User: How can an antibody grip a site where exposed strands run beside helices, and where hydrophobic side chains sit among charged and polar ones that are costly to take out of water? The target is a DUF4160 domain-containing protein from Vibrio, and the binder is an antibody Fv.

Target: MITVHREYLLVHRGNRDHAHVKVNPVGHIDIELNSCEACYHSAFEDVHFEKTGQKTKLTGNHHSSSPWQVMLSDNDAKELNHLIKEANEEYEALMRDL

Starting design: VH: EVQLVQSGAEVKKPGESLKISCKGSGYIFIVFYVGWVRQMPGKGLEWMGMIFPADSDTRYSPSFQGQVTISADKSITTAYLQWSSLKASDTAMYYCARVDFRIGRYGMDPWGQGTLVTVSS VL: DIVMTQTPLSSPVTLGQPASISCRSSQSLLFYTALNALSWLQQRPGQPPRLLIYKASNRASGVPDRFSGSGAGTDFTLKISRVEAEDVGVYYCMQILDAPYTFGGGTKVEIK

Expert: In general, it has to bury nonpolar surface while giving partners to the polar groups it covers. Every structure and outcome here is a computed prediction, with no lab measurement behind it. HC and LC mark the binder's heavy and light chains, numbered sequentially along each rather than by an antibody scheme. Each trial mutates the reference, the best design so far, and is compared with it.

User: What does HC D55→S do in CDR-H2?

Expert: Computed binding goes down. HC D55 hydrogen-bonds to target Q69, whereas serine makes no lasting contact, probably because it is shorter and uncharged. The starting design remains the reference.

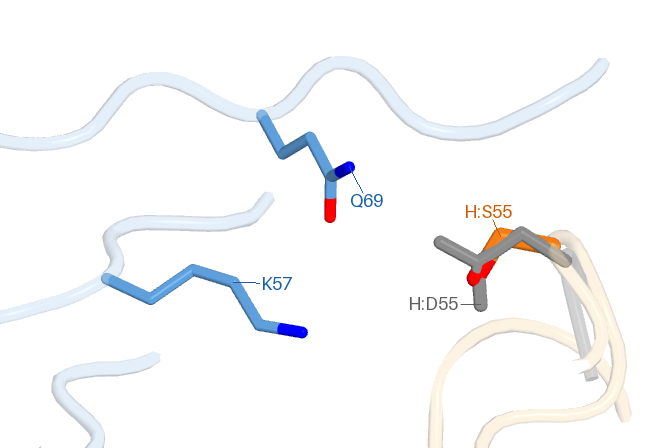
HC D55→S beside target K57 and Q69, with the old side chain in gray, the new one in orange and target residues in blue. These views use one predicted model apiece and draw its polar contacts as dashes; the text counts only contacts that most of the models share.

User: And HC R59→D, in the same loop?

Expert: It ranks far lower and is dropped. HC R59 forms a salt bridge with target E50, although it also lies near the positive target K57. The variant cannot be placed reliably on the target, so its contacts are unknown. A likely cause is that reversing the charge turns attraction to E50 into repulsion.

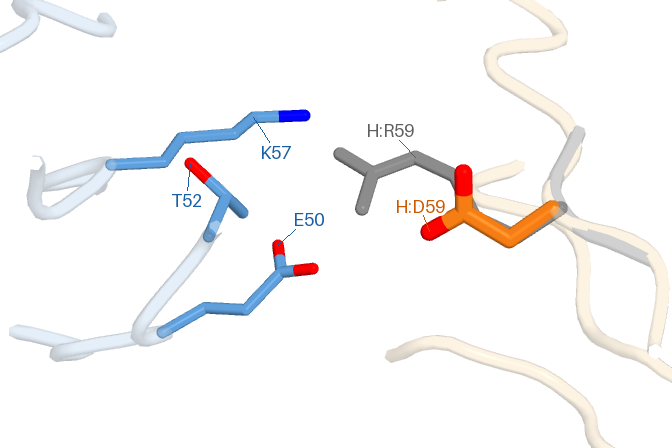
HC R59→D laid onto the reference pose, with target E50, T52 and K57.

User: How does HC D55→H fare?

Expert: Predicted affinity is much lower, so aspartate stays. The reference has its hydrogen bond to target Q69, but the variant has no well-defined binding mode to compare. A bulkier, mostly neutral ring may be a poor substitute for a small acid here.

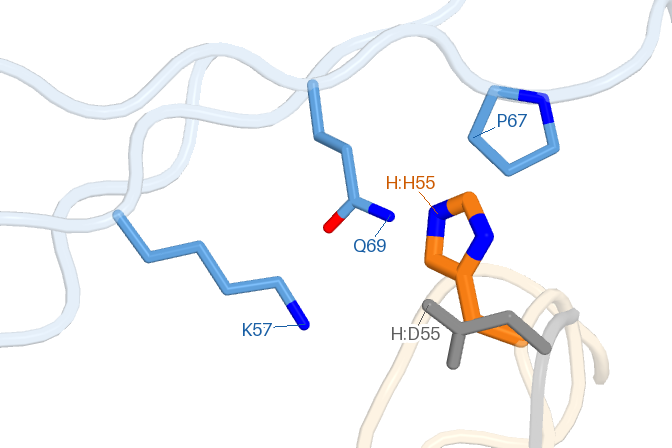
HC D55→H superimposed on the reference pose, with target K57, P67 and Q69.

User: What about HC G107→A in CDR-H3?

Expert: It is computed to be favorable and becomes the reference. Neither residue steadily touches the target, and HC I103 loses its packing against target N81, so the contacts do not explain the gain. Alanine allows fewer backbone conformations than glycine and might steady the loop.

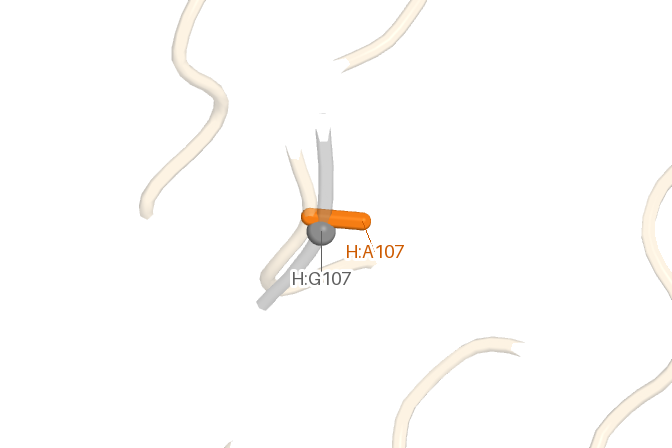
HC G107→A, with no target residue close enough to be drawn.

User: What happens with HC Y106→H, one position earlier?

Expert: It is expected to reduce affinity, and tyrosine is kept. HC Y106 hydrogen-bonds to the backbone of target F49, while histidine only grazes that residue, presumably lacking the reach. HC I103 gains a backbone hydrogen bond with target V47 and packing against I84, but these apparently do not compensate.

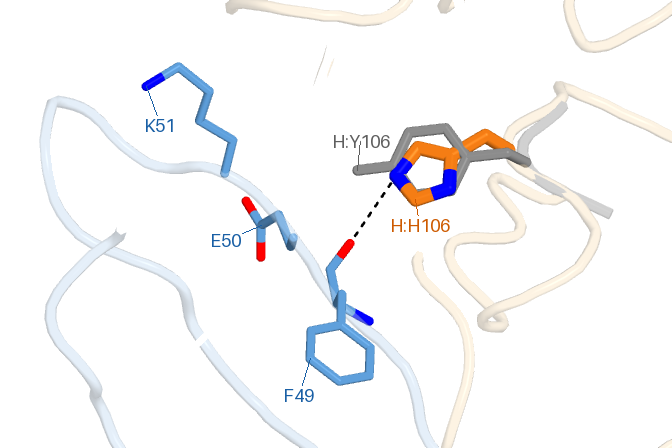
HC Y106→H next to target F49, E50 and K51.

User: On the light chain, what does LC F31→Y do in CDR-L1?

Expert: It ranks about the same, so the reference keeps phenylalanine. Both rings rest against target K51. Tyrosine adds packing with target F49 and a hydrogen bond to T56, but neighboring LC Y32 loses its own bond to T56. Passing that bond between neighbors may bring little net benefit.

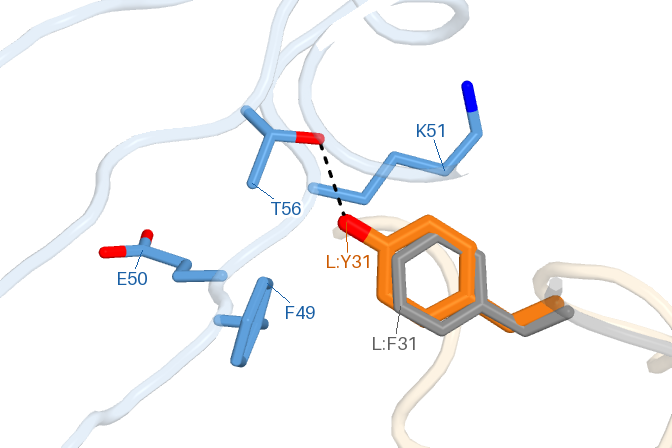
LC F31→Y with target F49, E50, K51 and T56.

User: And LC Y32→E?

Expert: Computed binding goes down sharply, and the mutation is discarded. LC Y32 lies against target F49, A77, K78 and N81 and hydrogen-bonds to T56. With glutamate, the arrangement of the complex is too uncertain to read. It plausibly both removes a broad packing surface and puts a charge where burial is costly.

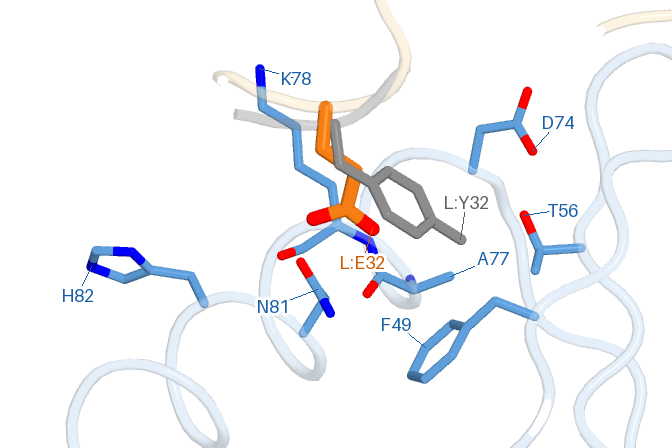
LC Y32→E overlaid on the reference pose, among target residues including F49, T56, A77, K78 and N81.

User: How does LC Y32→W compare?

Expert: Predicted affinity is essentially unchanged, and tyrosine stays. Tryptophan covers the same target residues, F49, A77, K78 and N81, without the hydrogen bond to T56. This suggests that aromatic packing matters more here than the hydroxyl does.

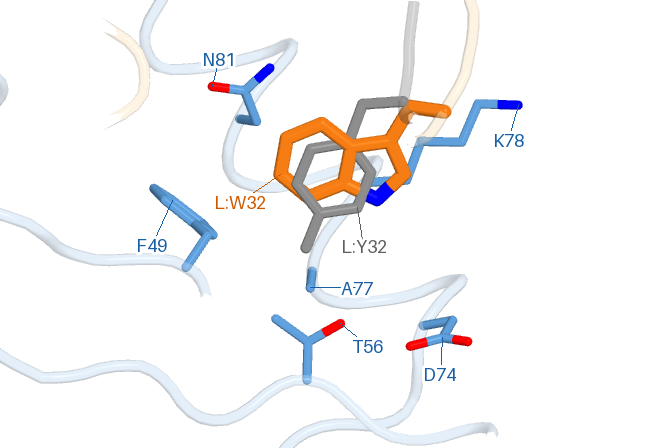
LC Y32→W against target F49, T56, D74, A77, K78 and N81.

User: What is the effect of HC I28→D in CDR-H1?

Expert: Computed binding goes up. Isoleucine only brushes target N61 and H63, whereas aspartate sits against target H62 and hydrogen-bonds to it. HC I30 also gains contact with H62, HC F101 with target H48 and LC F31 with target F49, while HC V31 leaves target N61. A hydrogen-bond acceptor seems to suit this polar edge better than a hydrocarbon. The reference now carries HC D28 along with HC A107.

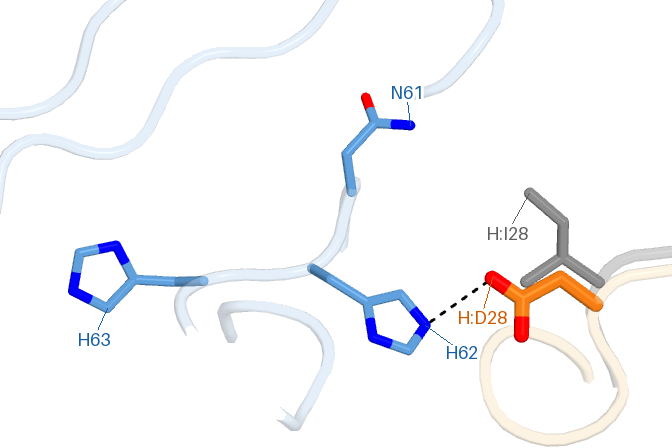
HC I28→D near target N61, H62 and H63.

User: What about HC G104→F in CDR-H3?

Expert: It is expected to enhance affinity and joins the reference. Glycine has no persistent contact, while phenylalanine lies against target F44, E45 and N88. Beside it, HC I103 gains a backbone hydrogen bond with target V47 and packing with I84 and K85. The contacts of HC F101 with target H48 and LC F31 with target F49 disappear. The ring probably helps by covering unused surface and seating the loop.

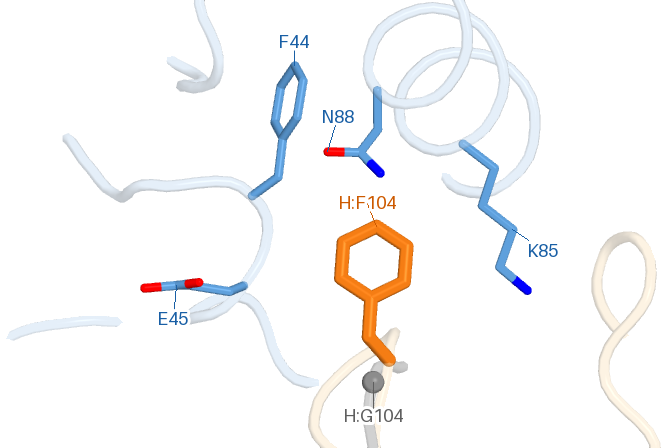
HC G104→F with target F44, E45, K85 and N88.

User: And its neighbor, HC I103→N?

Expert: It is computed to be strongly unfavorable, so isoleucine remains. HC I103 nestles against target F49, N81, I84 and K85 while its backbone pairs with V47. No dependable pose emerges for the variant. Asparagine could in principle make the same backbone bond, which points to the lost hydrophobic side chain as the likely cause.

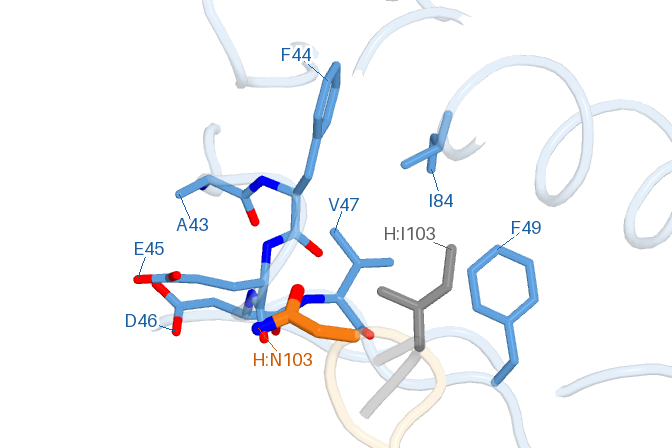
HC I103→N placed on the reference pose, with target residues including F44, V47, F49 and I84.

User: Back in CDR-L1, what does LC Y32→S do?

Expert: It ranks lower and is not kept. Tyrosine spans target F49, T56, A77, K78 and N81, but serine touches only N81, to which it hydrogen-bonds. LC F31 trades target D74 for F49 and N81, and HC I103 loses its contacts with target V47 and K85. As with the other trials at this position, a large ring appears valuable, though a small neutral residue seems less disruptive than an acid.

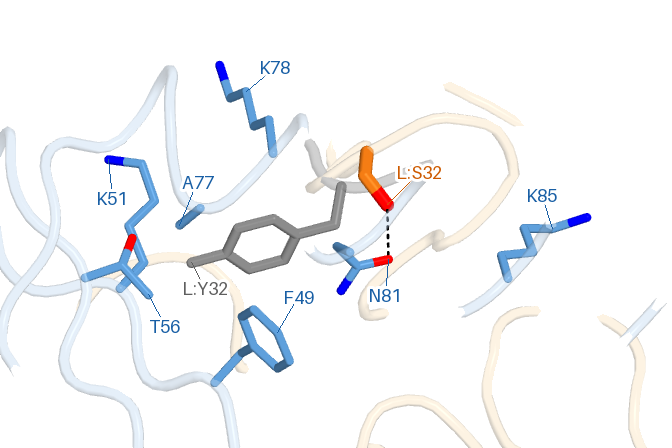
LC Y32→S among target residues including F49, T56, A77, K78 and N81.

User: How does HC R102→Y turn out in CDR-H3?

Expert: Predicted affinity is far lower, and the reference stands. Arginine rests on target H48, whereas tyrosine lies against target F44 and E45. Farther away, HC D28 and HC I30 lose target H62, HC D28 and HC V31 pick up target N61, and HC D57 comes near the similarly charged target E50. The new packing may come at the price of shifting the wider interface.

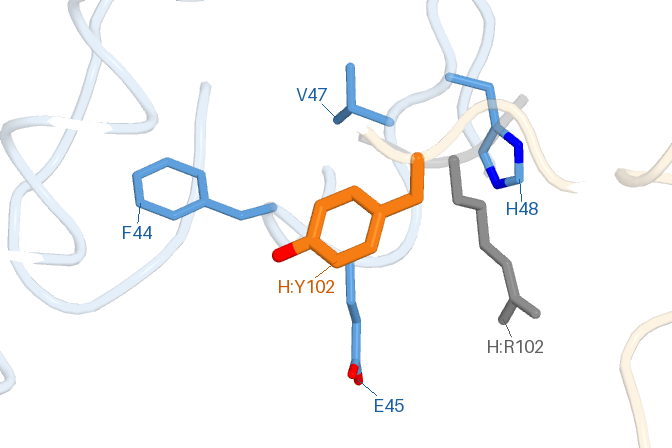
HC R102→Y beside target F44, E45, V47 and H48.

User: What happens with HC F104→K?

Expert: Computed binding goes down steeply, so phenylalanine is retained. Its packing with target F44, E45 and N88 gives way to a glancing contact with E45, with no salt bridge. HC I103 also loses its backbone bond to target V47 and its packing with N81 and I84. Like glycine, lysine presumably lacks the flat nonpolar face that suits this patch.

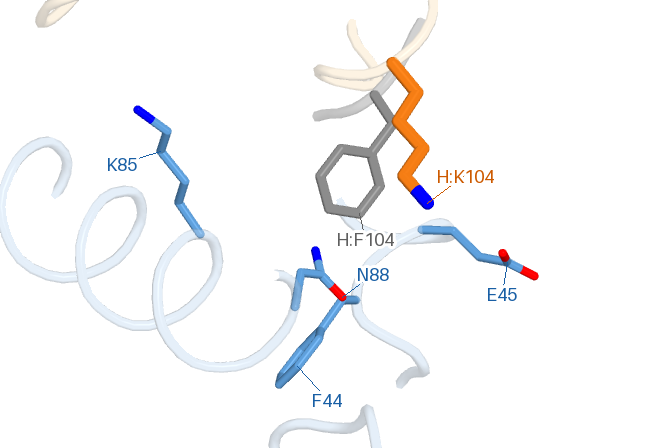
HC F104→K with target F44, E45, K85 and N88.

User: What does HC D55→H do in the current reference?

Expert: It ranks far lower here too, and aspartate stays. Histidine keeps a hydrogen bond to target Q69, packs against it and adds a bond to target S66, so the local contacts do not explain the drop. Elsewhere, HC I103 loses its bond to target V47 and its packing with K85. Since serine also ranks lower, the negative charge near target K57 may matter, although HC D55 shows no salt bridge.

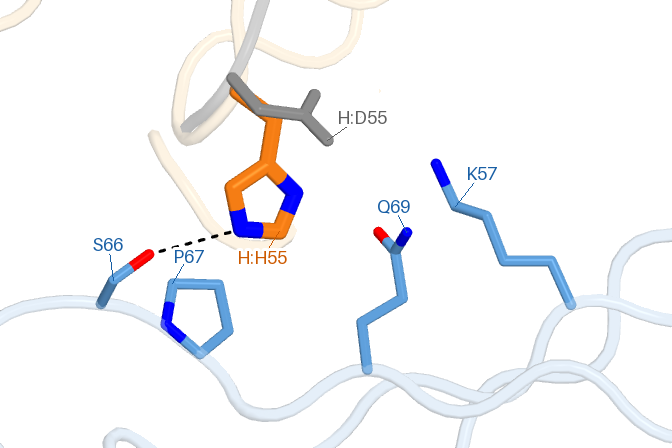
HC D55→H with target K57, S66, P67 and Q69.

User: Which design is best overall?

Expert: The one combining HC I28→D, HC G104→F and HC G107→A ranks far higher than the start, and its interface is predicted with confidence.

Final design: VH: EVQLVQSGAEVKKPGESLKISCKGSGYDFIVFYVGWVRQMPGKGLEWMGMIFPADSDTRYSPSFQGQVTISADKSITTAYLQWSSLKASDTAMYYCARVDFRIFRYAMDPWGQGTLVTVSS VL: DIVMTQTPLSSPVTLGQPASISCRSSQSLLFYTALNALSWLQQRPGQPPRLLIYKASNRASGVPDRFSGSGAGTDFTLKISRVEAEDVGVYYCMQILDAPYTFGGGTKVEIK

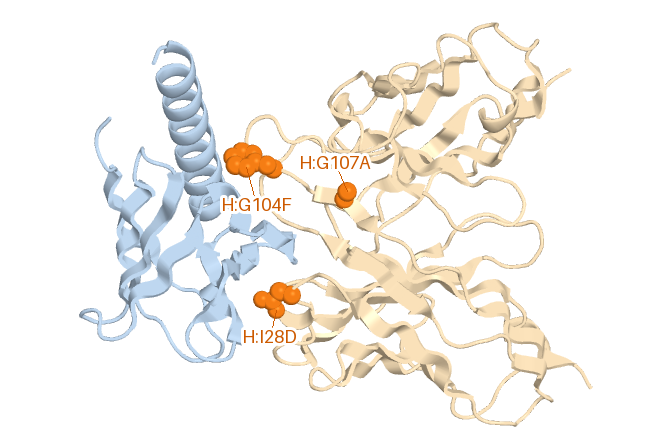
The whole final complex, with the target in pale blue, the binder in pale orange and the side chains that differ from the start as orange spheres.

User: So what does this target want from a binder?

Expert: The predictions favor a hydrophobic CDR-H3 that pairs with the target's backbone, through HC F101 at target F49 and HC I103 at target V47. They favor a nonpolar side chain at HC 103, an aromatic ring at HC 104 against target F44, and tyrosine at HC 106 to reach the backbone of F49. LC 32 does best with a large aromatic, tyrosine or tryptophan, across target F49 and the helix bearing A77 to N81. LC 31 accepts phenylalanine or tyrosine, and HC 107 prefers alanine to glycine despite making no steady contact.

Around that core, they favor matched polar partners: HC D28 with target H62, HC D55 with target Q69 and HC R59 with target E50, with HC R102 resting on target H48. HC Y33 and HC D57 also engage target K57 in the modelled complex, though no trial tests them.

The predictions argue against replacing the core's packing residues with small polar or charged ones, reversing the charge at HC 59, putting tyrosine at HC 102, or using serine or histidine at HC 55. Extra local contacts can accompany lower predicted affinity, so each mutation is best judged across the whole interface.